The target is UmoC.

Target sequence: MKELLLTTLCLLSLPAIAMTEKAEQETANALVSGDYQQLRNVAYGMETGSFGHDHNPIAACALRRVILLVNSDKVDMTDFNNEAIACRKIEVTDNQQAWETAFTIAKSISATKKK

Starting binder sequence: QKKKLSPEESKKEIVVLAKVFGLPEIEDEYAKKAKKFMSPEEELKFLREIAKDMRKAILNGMSLKEFLESEAEEYKEDPELSALYAFYASKTKQ

This is the structural model for those sequences.
């Protein structure tokens, strides 16, 4: 009983740190792989500040645009709607920056996938 | 890629570009016109085509600025659309 309770308490006290590190690792993995579902998960987390991500609407908008640019064979109307939702949460003066960021990331992903 | 749009299609492309790159004074003028002659389904069609063109540019190693400059050149026989692409290229660092 005591050993199970102590193990449970340790796991609960550690998840906050591991979840933050996990979110950083999930972001790195998504940016390297360009995987459709991984990019969607990270974009949602940044848009909402959930799952260990910091709230970062500019990055969320940019990642929604990356999804459209590198996964065109899988994207549908939902993906375009999600981009519109995420990107209307940023200032108009940041919109061009989010496109430039998306282009840079998409180029990096596409260069890896091309080989 | 050589592009050929009818005058009606060109106006729709211009509206969608203003929405995509989001300059407030241009967007407001074009948004008012778009509600009168472009369905949401048509808007999504033009958005998909722009995304496909951007993907093609990315696969060819182009920057966003290079893509916009290239589109302005490909549309040189459509002065309004060409000028809009050139305008957005001027607002882009890379």
């Amino acid at each position: 009983m005591k050993e199970l309770l102590l193990t449970t308490l340790c796991l609960l006290s550690l998840p906050a740190i591991a979840m933050t590190e996990k979110a950083e690792q999930e972001t790195a993995n998504a940016l390297v792989s360009g995987d459709y579902q991984q990019l969607r998960n990270v974009a949602y987390g940044m848009e909402t500040g959930s799952f260990g991500h910091d709230h970062n609407p500019i990055a969320a908008c940019a990642l929604r645009r990356v999804i459209l640019l590198v996964n065109s064979d899988k994207v549908d109307m939902t993906d375009f709607n999600n981009e519109a939702i995420a990107c209307r949460k940023i200032e108009v003066t940041d919109n061009q920056q989010a496109w430039e960021t998306a282009f840079t990331i998409a180029k990096s992903i596409s260069a890896t996938k091309k080989k | 890629q050589k592009k050929k749009l009818s005058p009606e299609e060109s106006k729709k492309e211009i509206v969608v570009l203003a929405k995509v790159f989001g300059l407030p004074e241009i967007e407001d003028e074009y948004a008012k016109k778009a509600k009168k002659f472009m369905s949401p389904e048509e808007e999504l069609k033009f958005l998909r085509e722009i995304a496909k063109d951007m993907r093609k540019a990315i696969l060819n190693g182009m920057s966003l600025k290079e893509f916009l400059e290239s589109e302005a050149e490909e549309y040189k026989e459509d002065p309004e659309l060409s000028a809009l692409y050139a305008f957005y290229a001027s607002k882009t660092k890379q």

None of these binders has been made or assayed, so every structure and every effect on binding is a prediction.

## Step 1: Pro24

The expected effect of P24N on affinity is negligible. The binder's Pro24, in helix 2, only grazes the target's Val92, and asparagine does the same, so neither seems to contribute much. The parent sequence, meaning the best design so far, remains the starting one.

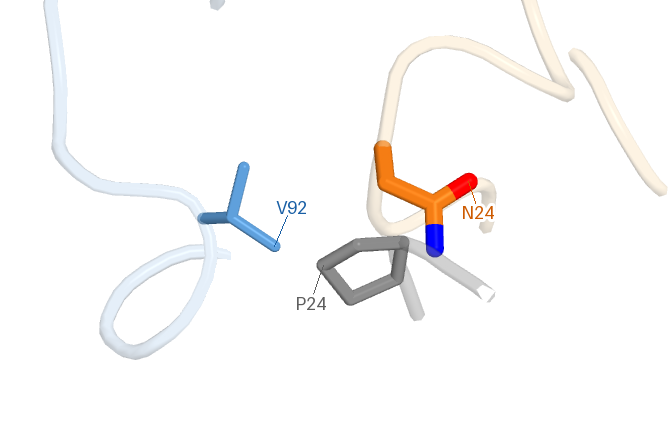
P24N beside the target's Val92, with the old side chain in gray, the new one in orange and the target in blue. The close-ups each come from a single predicted structure, whose polar contacts are dashed; the description keeps to bonds found in a majority of the models.

## Step 2: Lys91

As for K91R, the binder is predicted to bind about as well as before. Its Lys91, in helix 5, brushes the target's Gln96 and Glu100, while arginine brushes only Gln96. The binder's Phe67 also loses contact with the target's Phe103, at no evident cost. Lysine stays.

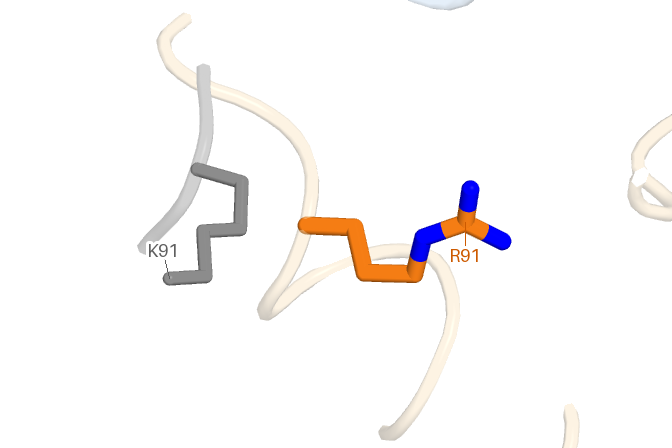
K91R, with no target residue near enough to draw.

## Step 3: Met54

M54V is likely a major setback for predicted binding. From helix 3, the binder's Met54 reaches a hydrophobic cluster formed by the target's Leu69, Trp99 and Phe103. The valine variant cannot be placed reliably on UmoC, so there are no new contacts to compare. A short, branched side chain plausibly cannot fill the space that flexible methionine does. The edit is dropped.

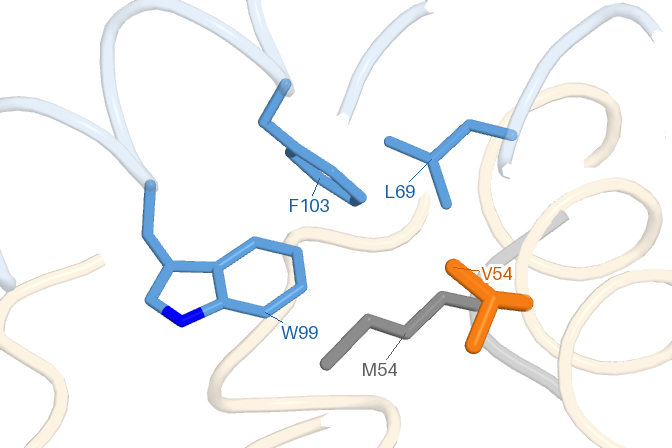
M54V with the target's Leu69, Trp99 and Phe103.

## Step 4: Arg55

The computed outcome of R55S is no real change in binding. The binder's Arg55, in helix 3, hydrogen-bonds to the target's Ser72 and to the backbone of its Leu69 and Val70. Serine keeps only the Leu69 bond. The others may be worth little, as is common where water competes for polar groups. The parent sequence keeps arginine.

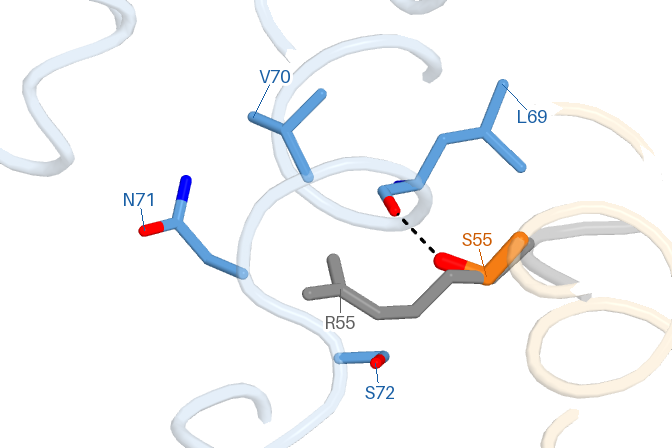
R55S alongside the target's Leu69, Val70, Asn71 and Ser72.

## Step 5: Leu64

The L64F variant's predicted affinity rises above that of the parent sequence. In the binder's helix 4, leucine and phenylalanine both lie against the target's Trp99, Glu100 and Phe103. Elsewhere, the binder's Arg55 now rests on the target's Ser72. Phenylalanine may fit this largely hydrophobic surface more snugly than leucine, though its unchanged partners leave the reason open. L64F is carried forward.

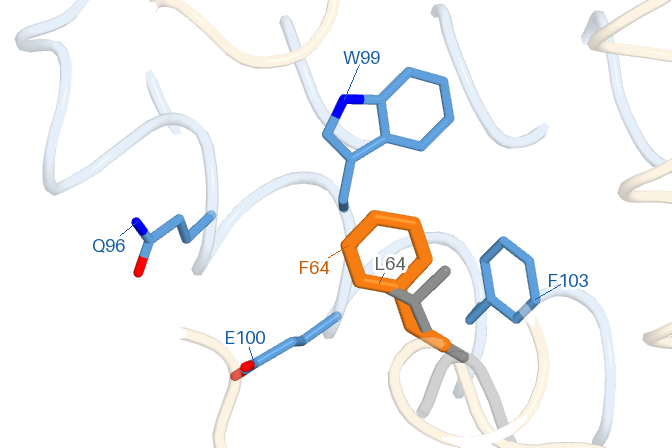
L64F among the target's Gln96, Trp99, Glu100 and Phe103.

## Step 6: Arg48

The expected effect of R48L on affinity is detrimental. Either side chain at this position in the binder's helix 3 leans on the target's Phe80. The binder's Phe21 and Thr92 gain contacts, but its Ala51 and Arg55 no longer pack against the target's Phe80 and Ser72, respectively. Arginine's long stem and charged tip may suit the polar border of this patch better than leucine does. Arginine is retained.

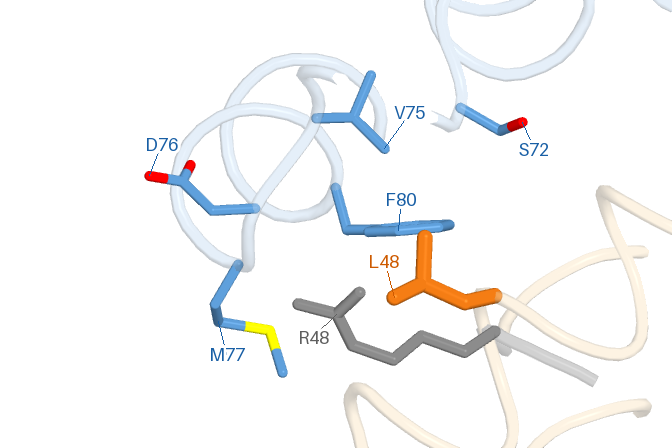
R48L near the target's Ser72, Val75, Asp76, Met77 and Phe80.

## Step 7: Leu47

With L47M, the binder ends up binding worse in the model. Methionine still meets the target's Phe80 from helix 3, as leucine does, and the binder's Leu44 gains contact with the target's Asp76. However, the binder's Ala51 and Arg55 lose the same packing as in the previous step. Branched, less flexible leucine may seat the helix more firmly against the ring, and it remains in place.

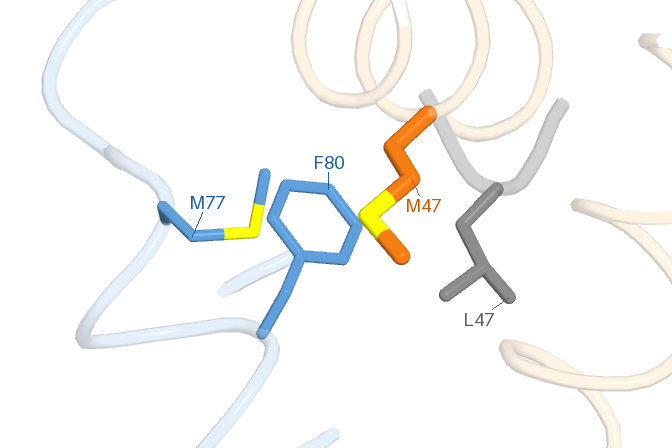
L47M facing the target's Met77 and Phe80.

## Step 8: Isoleucine at 64

F64I is likely a wash for predicted affinity. Isoleucine keeps contact with the target's Trp99 and Phe103 but not Glu100. The binder's helix 1 also trades contacts: Val20 and Phe21 lose backbone hydrogen bonds, while Phe21 settles against the target's Trp99 and the binder's Lys19 reaches the target's Phe80 and Asn81. An aromatic ring therefore seems optional at position 64, although the parent sequence keeps phenylalanine.

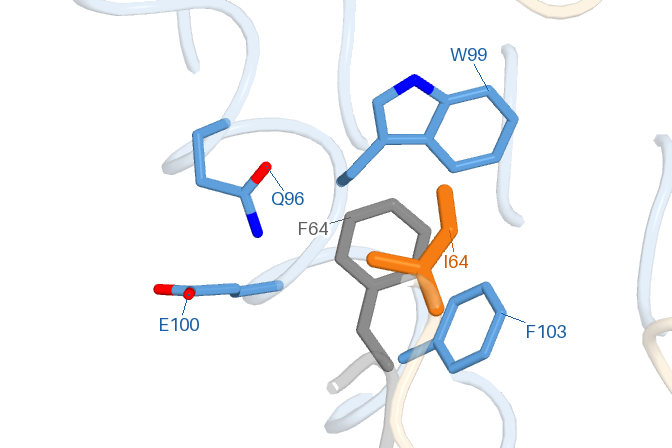
F64I with the target's Gln96, Trp99, Glu100 and Phe103.

## Step 9: Serine at 64

The predicted outcome of F64S is a large loss of binding. Serine retains contact with the target's Phe103 but gives up Trp99 and Glu100. Since isoleucine manages without Glu100, the likelier cause is the loss of hydrophobic bulk over Trp99, which a small polar side chain cannot cover. The edit is discarded.

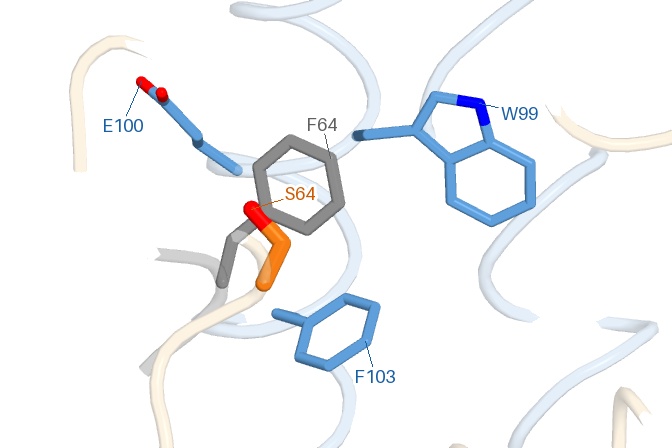
F64S opposite the target's Trp99, Glu100 and Phe103.

## Step 10: Tyr88

The Y88L variant's modelled affinity sinks far below that of the parent sequence. The binder's Tyr88, in helix 5, only skims the target's Asn95 and Gln96, and leucine makes no lasting contact. Other contacts shift too, with the binder's Phe64 leaving the target's Glu100. So light a direct contact hardly explains the drop; perhaps tyrosine also braces the binder's own helices. It is kept.

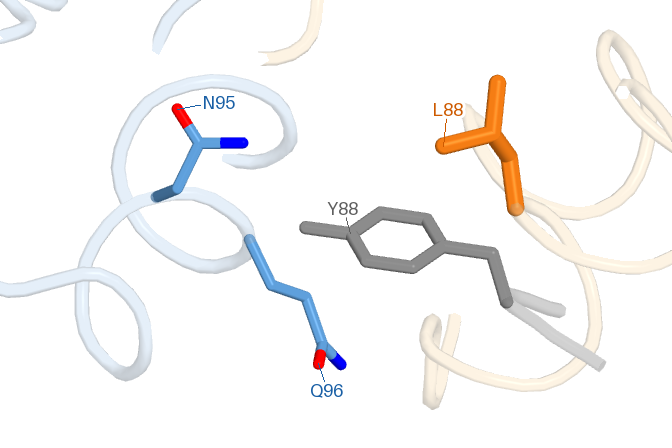
Y88L near the target's Asn95 and Gln96.

## Step 11: Thr92

The expected effect of T92R on affinity is strongly detrimental. Thr92, in the binder's terminal loop, sits against the target's Glu100, and arginine keeps that contact and adds a salt bridge. Yet backbone hydrogen bonds disappear between the binder's Lys93 and that same glutamate, and between the binder's Phe21 and the target's Asn95. Accommodating the long side chain may cost more than an exposed charge pair returns. Threonine stays.

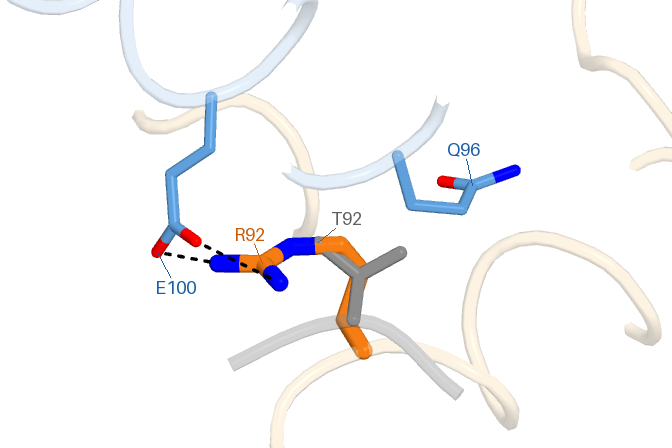
T92R beside the target's Gln96 and Glu100.

## Step 12: Val20

As for V20L, the binder is predicted to bind better. Its Val20, in helix 1, touches the target's Trp99 and hydrogen-bonds to it through the backbone. Leucine preserves both interactions and adds a backbone bond to the target's Arg65, perhaps because its longer reach lets the helix settle differently. The binder's Arg55 also gains a bond to the backbone of the target's Leu69. The packing by the binder's Ala51 and Arg55 is lost here too, so that loss alone is unlikely to explain the earlier setbacks. V20L joins L64F in the parent sequence.

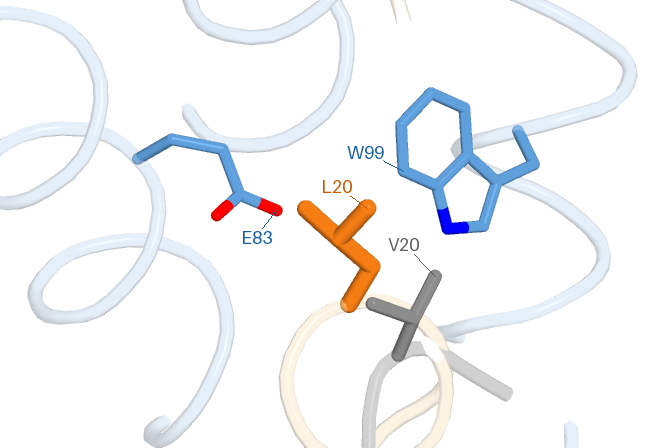
V20L with the target's Glu83 and Trp99.

## Step 13: Met54 revisited

On the updated parent sequence, M54V is again likely a major setback for predicted binding. This time the contacts can be read: valine touches the target's Leu69 and Phe103 but, unlike methionine, misses Trp99. The binder's Gly61 also loses its backbone bond to the target's Lys107. This supports the idea that position 54 needs enough length to span the cluster, and methionine is retained.

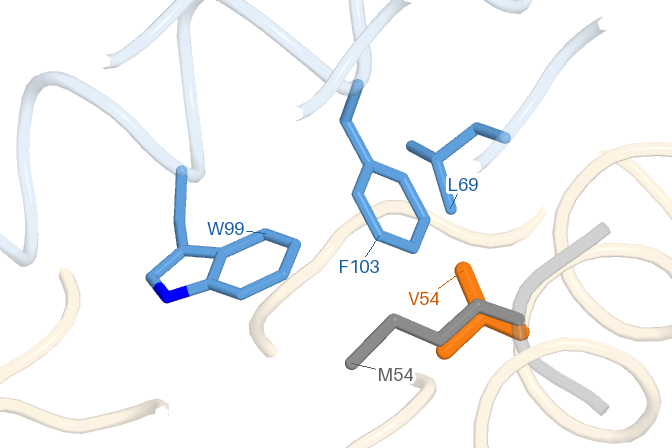
M54V on the updated parent sequence, with the target's Leu69, Trp99 and Phe103.

## Step 14: Leu59

The computed outcome of L59V is essentially unchanged binding. The binder's Leu59, in helix 3, just reaches the target's Ser110, whereas valine has no consistent partner. The bond from the binder's Arg55 to the backbone of the target's Leu69 also goes, without apparent penalty. The side chain at 59 looks peripheral, and the edit is not adopted.

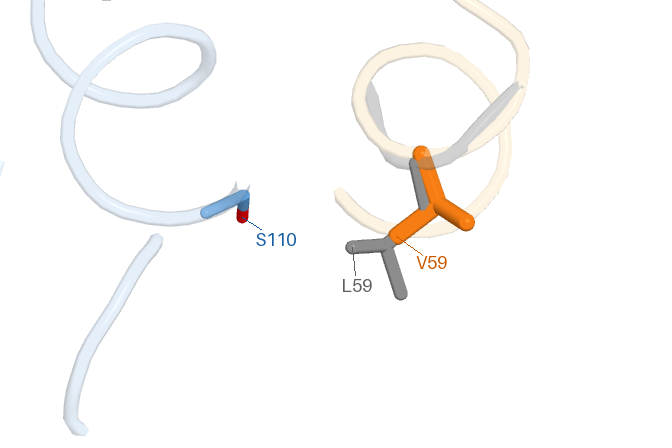
L59V next to the target's Ser110.

## Step 15: Gly61

The G61Q variant's predicted affinity stays about level with the parent sequence. Gly61, in a binder loop, makes a backbone hydrogen bond to the target's Lys107, which glutamine reduces to a glancing contact. A bond to a mobile surface lysine is probably cheap to lose. Glycine remains.

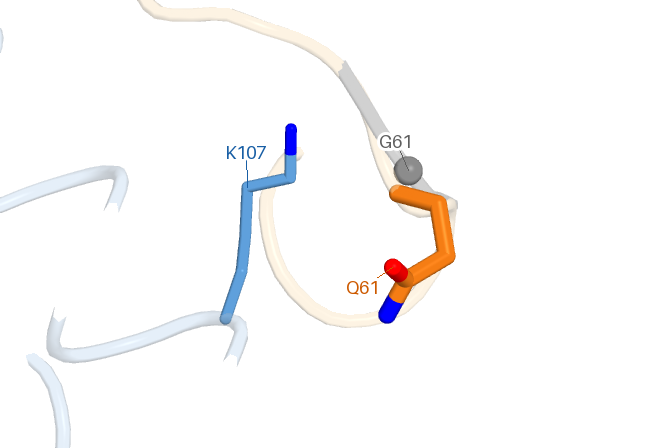
G61Q beside the target's Lys107.

## Step 16: Leu44

The expected effect of L44Y on affinity is beneficial. In the binder's helix 3, both residues contact the target's Asp76, Met77 and Phe80, but tyrosine's broad ring and polar hydroxyl may better match that mixed surface. The binder's Ala51 regains the target's Phe80, and the backbone of the binder's Leu59 bonds to the target's Lys114. Meanwhile the binder's Leu47, Arg48 and Gln94 give up contacts, so the gain may involve more than local packing. L44Y is carried forward.

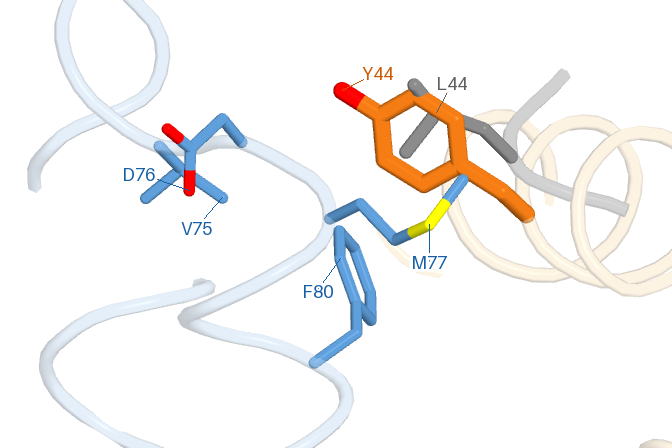
L44Y with the target's Val75, Asp76, Met77 and Phe80.

## What UmoC wants from a binder

The best design in the series combines V20L/L44Y/L64F and is predicted to bind far better than the start, with a confidently modelled interface.

Final binder sequence: QKKKLSPEESKKEIVVLAKLFGLPEIEDEYAKKAKKFMSPEEEYKFLREIAKDMRKAILNGMSFKEFLESEAEEYKEDPELSALYAFYASKTKQ

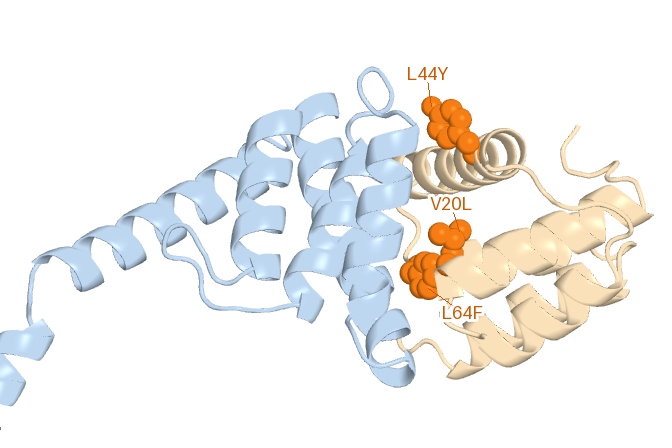
The whole final complex, with UmoC in pale blue, the binder in pale orange and the V20L/L44Y/L64F side chains as orange spheres.

Above all, the predictions favor hydrophobic cover over the target's Trp99, Phe103 and Leu69. On the binder, that means leucine over valine at 20, methionine's reach at 54, and phenylalanine or isoleucine at 64, with the unedited Ile58 and Phe67 completing the surface. Around the target's Phe80, they favor tyrosine at binder position 44, leucine over methionine at 47, and arginine over leucine at 48. Near the target's Gln96 and Glu100, they favor keeping the binder's Tyr88 and Thr92, both of which hydrogen-bond to that glutamine in the final model.

The predictions argue against shortening the binder's Met54, putting a small polar residue at 64, or trading backbone hydrogen bonds for a salt bridge at 92. Binder positions 24, 55, 59, 61 and 91 tolerate the edits tried but gain nothing from them. Even so, as the binder's Tyr88 shows, a residue in only light contact with the target is not necessarily free to change.